# Fitting a nanobody to D-threitol dehydrogenase

This site on bacterial D-threitol dehydrogenase posed a mixed chemical problem. Charged side chains lay beside a stretch of leucines, isoleucines and exposed backbone, so a binder had to cover greasy surface without stranding polar groups away from water. All structures and binding effects described here were computed, and would need experiments to confirm them.

Target sequence: MKPFSELLSLAGRTAVVTGGASGIGLAIAQRLAGQGAVVCLVDRNEKVAEIAVGLGSQHCGVHTDVTDEAAIATACSTILSQLGHVDILVNNAGIALIASAAELETSAWDLTMAINLRAPFLFARALGPAMCKKGFGRIVNIASQAALVALDKHAAYGASKAGILGLTKVLAFEWGPSGVTVNAISPTVVETELGKQVWSGPVGDAFRAQVPTGRFAQPDEIACAVAYLVSNAAAMVNGENLVVDGGYTIR

Starting nanobody (VHH): QVQLVESGGGLVQAGGSLRLSCAASESILDFIAMGWFRQAPGPEREFVATILYYKGFTYYRNSVKGRFTISRDNAKNTVYLQMNNMKPEDTAVYYCAAGDDEYVAQPGYYDYWGQGTQVTVSS

Residues are numbered sequentially along each chain, not by an antibody scheme. Of the nanobody's binding loops, CDR1 lay along target residues Arg44 to Lys47, CDR2 reached from Arg44 to the helix bearing Leu111, and CDR3 followed the Gly94 to Ile98 loop. Each variant was built on the best design so far and compared with it.

## 1. Y54W/F57D

In CDR2, Tyr54 rested against target Arg44, Thr67, Ile95 and Ile115, while Phe57 covered target Leu97, Ser107, Ala108 and Leu111. The predicted effect was strongly negative, and the starting design was retained.

The variant could not be placed reliably on the target, leaving its contacts unknown. A carboxylate on a hydrophobic patch was a plausible cause, as was crowding by tryptophan.

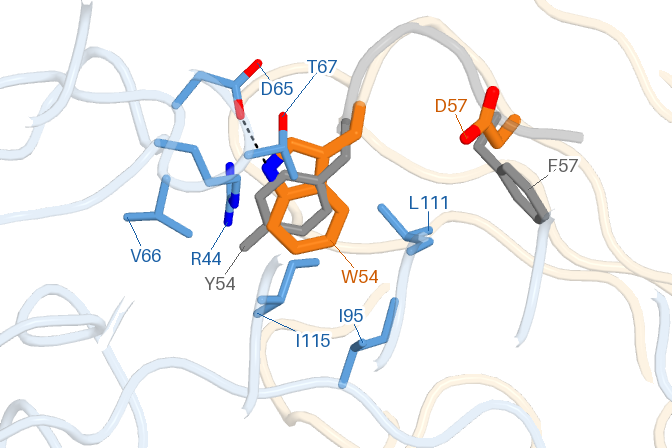
Y54W/F57D, with old side chains in gray, new ones in orange and target residues, including Arg44, Ile95 and Leu111, in blue. Throughout, dashed lines are the polar contacts of just the one model drawn; the text counts only contacts that most of the models share.

## 2. D100S/E102D

In CDR3, Asp100 hydrogen-bonded to target Ser22 and formed a salt bridge with Arg44. Binder Glu102 lay along target Gly94 and Ile95, bonding to Tyr157 and the Ala96 backbone. Predicted binding was reduced, and both mutations were dropped.

Ser100 only grazed its former partners. Asp102 kept the backbone bond but lost Gly94 and Tyr157, suggesting that the same charge on a shorter side chain could not reach far enough.

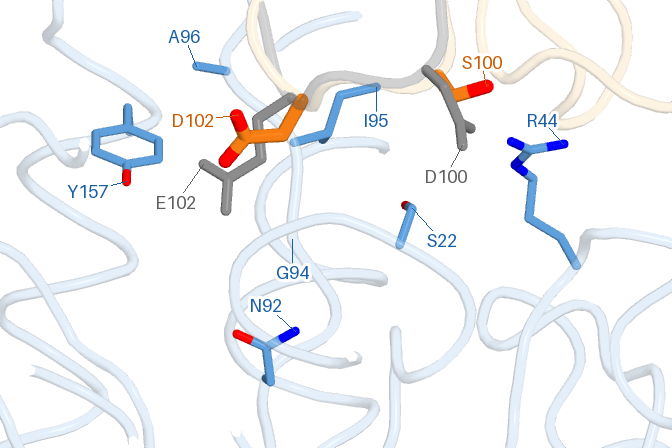
D100S/E102D with target Ser22, Arg44, Ala96 and Tyr157.

## 3. Y53D/Y109F

Binder Tyr53 touched target Arg44 and Asp65 and hydrogen-bonded to His63. Binder Tyr109 met target Val198 and hydrogen-bonded to Trp199. This pair was computed to be favorable and was carried forward.

Asp53 formed a salt bridge with Arg44, and Phe109 lay against Val198 and Trp199. Binder Phe31 also gained a backbone hydrogen bond to Arg44. Either a polar partner for the arginine or better nonpolar contact with the tryptophan could have helped.

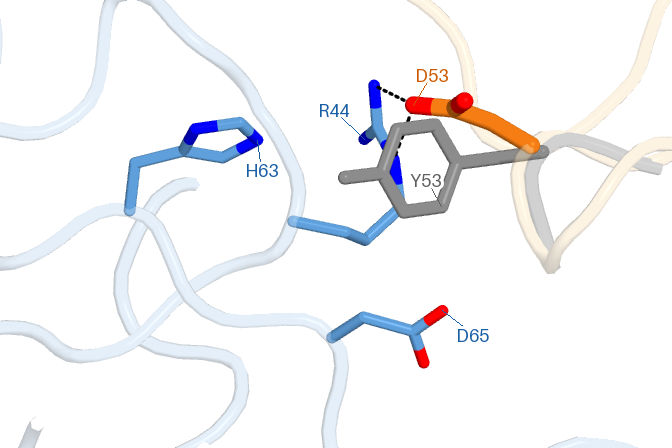
Y53D with target Arg44, His63 and Asp65.

## 4. I32L/D100N

Ile32 in CDR1 leaned on target Arg44, while binder Asp100 still engaged Ser22 and Arg44. Predicted binding improved, making this the best design so far.

Leu32 reached target Ile95 as well as Arg44. Asn100 stayed against Ser22 but gave up the hydrogen bond and salt bridge. That bridge therefore appeared dispensable, perhaps because binder Asp53 already paired with the arginine.

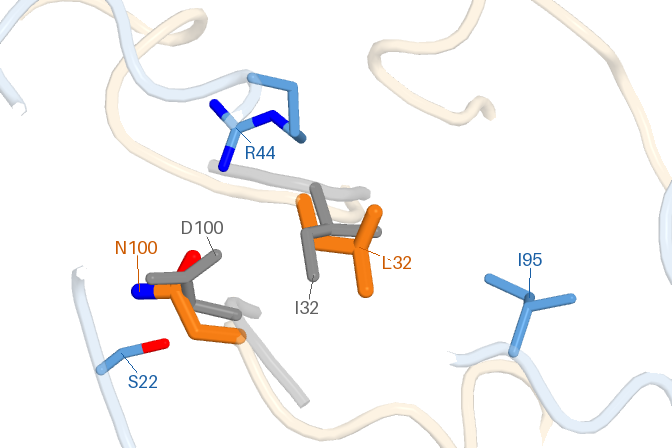
I32L/D100N beside target Ser22, Arg44 and Ile95.

## 5. V104P/F109E

In CDR3, Val104 contacted target Ile95, and Phe109 contacted target Trp199. The predicted effect was negative, so neither mutation was kept.

Pro104 touched both Ile95 and Leu97 of the target, but Glu109 scarcely met Trp199. Glutamate probably suited the indole less well than a ring did, and proline may have constrained the loop.

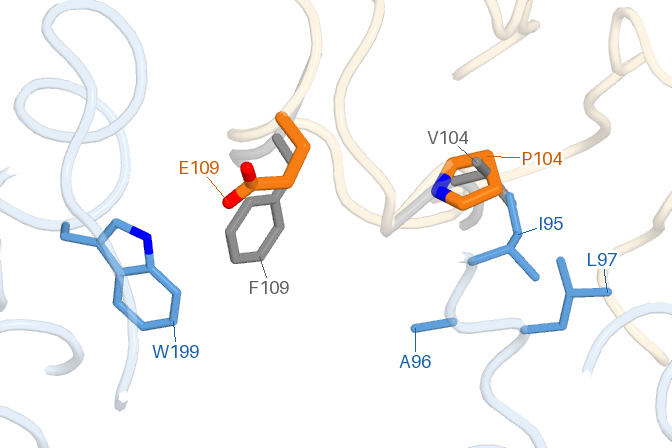
V104P/F109E with target Ile95, Leu97 and Trp199.

## 6. L52Q/Y54L

Binder Leu52 touched target Ile95, and Tyr54 sat among target Arg44, Asp65, Thr67 and Ile115. Predicted binding was sharply reduced, and the variant was discarded.

Gln52 still met Ile95, whereas Leu54 lost Asp65 and Thr67. Leucine may have filled this partly polar recess poorly, while glutamine brought an amide against a greasy side chain.

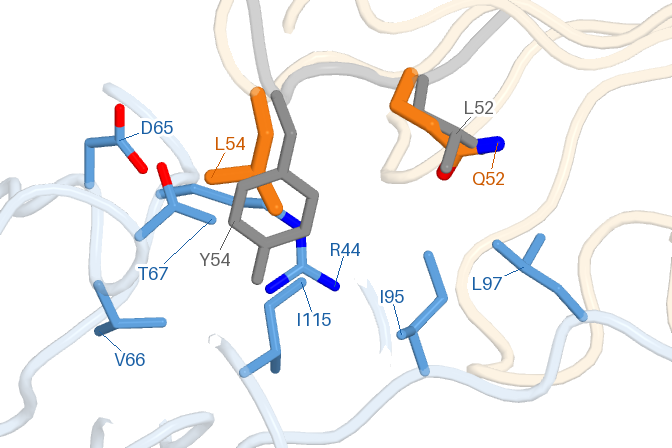
L52Q/Y54L among target Arg44, Asp65, Thr67, Ile95 and Ile115.

## 7. D30T/A105N

Asp30 in CDR1 made a salt bridge with target Lys47 and a backbone hydrogen bond to Asn45. Ala105 in CDR3 had no lasting target contact. The predicted effect was positive, and both mutations were kept.

Thr30 preserved the backbone bond and still touched Lys47, without the charge pairing. Asn105 settled against target Leu97 and Ile98, hydrogen-bonding to the latter's backbone. Binder Ser27 and Leu29 also gained hydrogen bonds to target Glu46, so the benefit could have come from either loop.

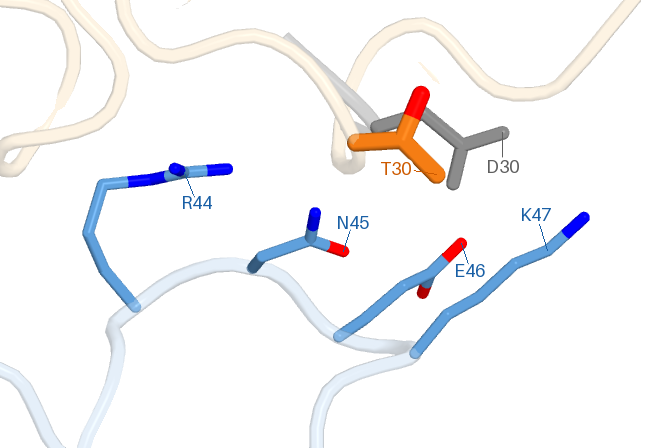
D30T beside target Arg44, Asn45, Glu46 and Lys47.

## 8. L52G/F57K

By now binder Leu52 only brushed target Ile95 and Leu111, while Phe57 covered target Ser107, Ala108 and Leu111. The pair was computed to be highly unfavorable and was set aside.

Gly52 made no persistent contact, and Lys57 retained only Leu111. Lysine was probably a poor substitute for a flat ring on this helix, and glycine may have loosened CDR2.

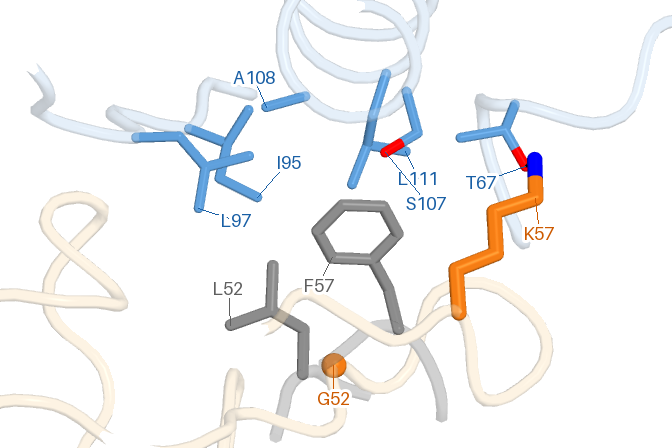
L52G/F57K with target Ile95, Ser107, Ala108 and Leu111.

## 9. L29G/D111E

Binder Leu29 bonded through its backbone to target Arg44 and Glu46, and also rested against Glu46. Binder Asp111 touched target Leu194. Predicted binding was essentially unchanged, and the best design so far stayed in place.

Gly29 kept the backbone bonds, suggesting that the leucine side chain contributed little. Glu111 barely reached Leu194, though gains elsewhere, including a salt bridge from binder Lys55 to target Asp68, may have compensated.

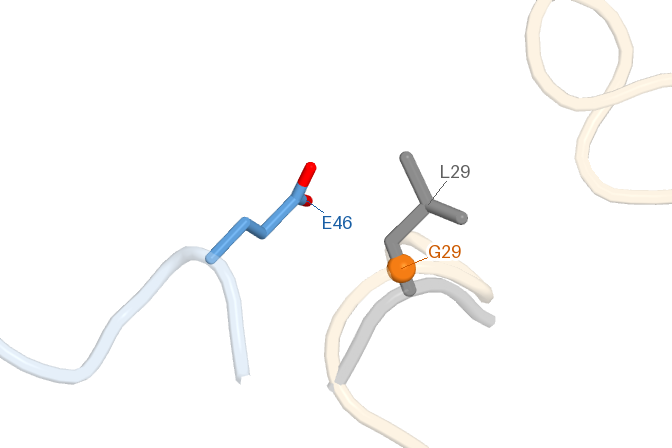
L29G beside target Glu46.

## 10. F57R/Y103L

Binder Phe57 lay on the target helix at Ser107, Ala108 and Leu111. Binder Tyr103 contacted target Ala96 and Ile98 and hydrogen-bonded to His154. The mutations were computed to be unfavorable and were not adopted.

Arg57 held only Leu111, and Leu103 kept Ala96 and Ile98 but lost His154. Each replacement covered less of the target than the ring it displaced, so either could have been responsible.

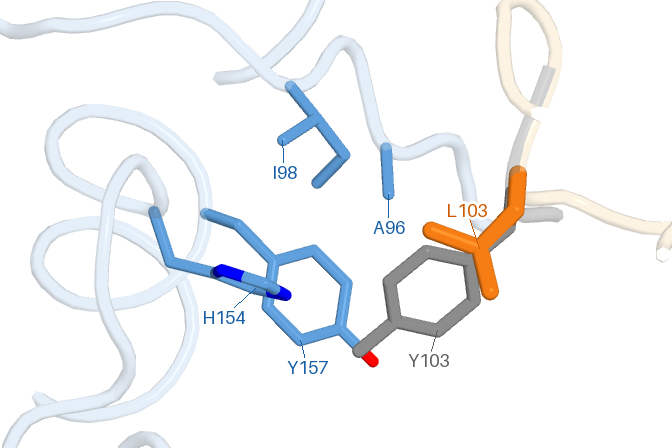
Y103L with target Ala96, Ile98, His154 and Tyr157.

## 11. L29G/D53N

The backbone of binder Leu29 bonded to target Arg44 and Glu46, and binder Asp53 paired with Arg44's charge. The predicted effect was about neutral, and neither mutation was carried forward.

Gly29 retained the Glu46 backbone bond. Asn53 traded the salt bridge for a hydrogen bond to the Arg44 backbone, which suggested that a neutral polar group could also serve here.

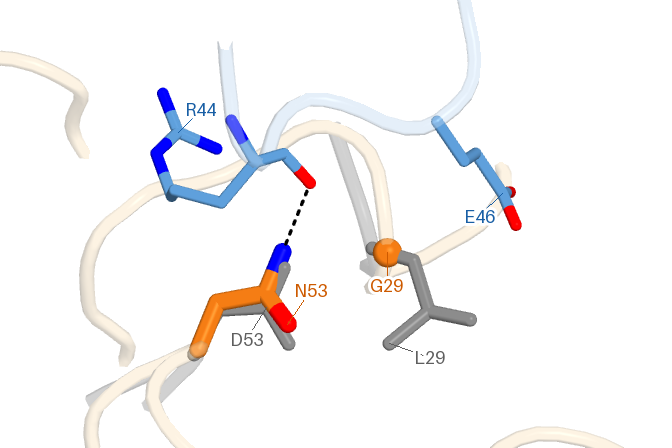
L29G/D53N with target Arg44 and Glu46.

## 12. F57M/N105W

Binder Phe57 spanned target Ser107, Ala108 and Leu111, while Asn105 touched target Leu97 and bonded to the Ile98 backbone. Predicted binding was greatly reduced, and the pair was rejected.

Met57 kept only Leu111. Trp105 spread onto target Ala99 and Leu104 but lost the hydrogen bond, and binder Val104 lost its backbone bond to target Ala96. The extra nonpolar contact apparently could not make up for disturbed loop pairing and a less covered helix.

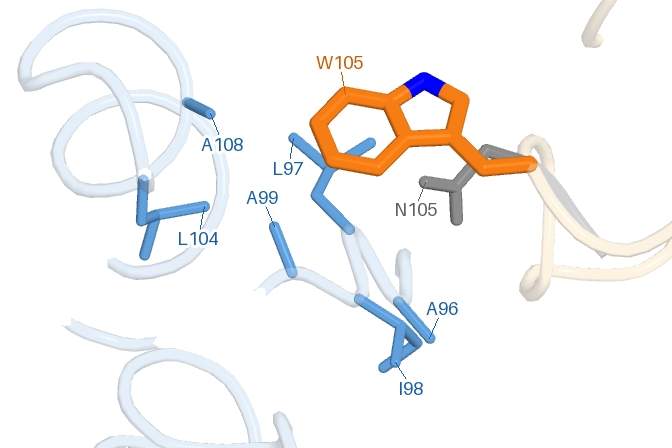
N105W among target Ala96, Leu97, Ile98, Ala99 and Leu104.

## 13. Y103E/V104Y

Binder Tyr103 met target Ala96, Ile98 and His154. Its neighbor Val104 touched target Leu97 and paired with the Ala96 backbone. The predicted effect was strongly negative, so both mutations were dropped.

Binder Glu103 kept the same partners, including the His154 hydrogen bond. Tyr104 kept the backbone pairing but shifted to target Ile95, which binder Leu32 no longer touched. These modest changes did not explain so large an effect, although charge burial or crowding was possible.

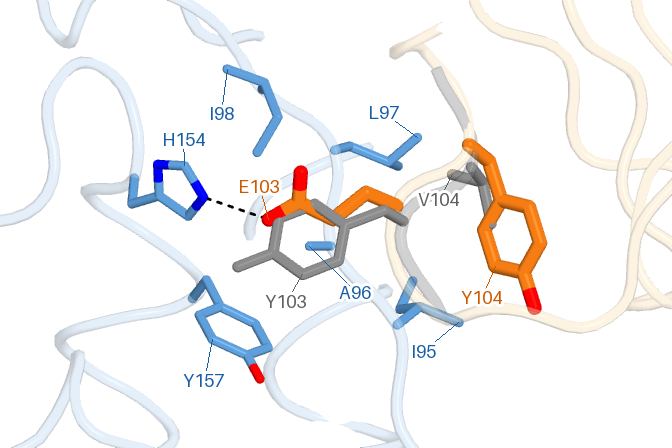
Y103E/V104Y with target Ile95, Ala96, Leu97, Ile98 and His154.

## 14. S27F/Y54S

Binder Ser27 hydrogen-bonded to target Glu46, and Tyr54 filled the space between target Arg44, Asp65, Thr67 and Ile115. This variant was computed to be unfavorable and was not retained.

Phe27 touched Glu46 without bonding to it. Ser54 hydrogen-bonded to Arg44, Asp65 and Thr67 but lost Ile115, and the CDR1 backbone lost its bonds to Arg44. The new polar contacts seemingly did not offset these losses.

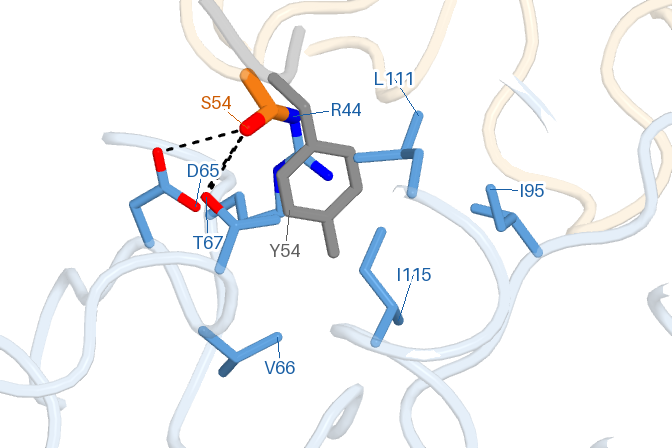
Y54S among target Arg44, Asp65, Thr67 and Ile115.

## The resulting design

Variant 7 was the best overall, carrying D30T/I32L/Y53D/D100N/A105N/Y109F. Its predicted binding was greatly improved over the start, and its interface was modelled with confidence.

Final sequence: QVQLVESGGGLVQAGGSLRLSCAASESILTFLAMGWFRQAPGPEREFVATILDYKGFTYYRNSVKGRFTISRDNAKNTVYLQMNNMKPEDTAVYYCAAGNDEYVNQPGFYDYWGQGTQVTVSS

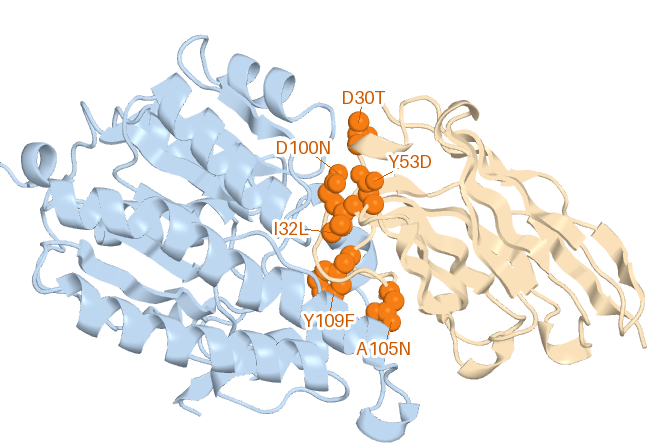
The whole final complex, with the target in pale blue, the binder in pale orange and side chains that differ from the start as orange spheres.

## What this target wants from a binder

Because mutations came in pairs, preferences at single positions remain inferences. The predictions favored aromatic side chains at the heart of the binder's interface: Tyr54 between target Arg44 and Ile115, Phe57 on the target's Leu111 helix, and Tyr103 beside target His154, with Phe109 against target Trp199.

Around these rings, they favored polar groups with suitable reach: binder Glu102 for target Tyr157, Asn105 for the target's Ile98 backbone, and aspartate or asparagine at binder position 53 for Arg44. Binder Leu32 and Val104 supplied compact nonpolar contact with target Ile95 and Leu97, while backbone hydrogen bonds aligned CDR1 and CDR3 with the target's loops. Binder positions 29 and 111 appeared tolerant, and salt bridges from positions 30 and 100 were expendable.

The predictions argued against replacing Tyr54 or Phe57, putting charge at binder positions 57, 103 or 109, shortening Glu102, or forcing large rings into binder positions 104 and 105.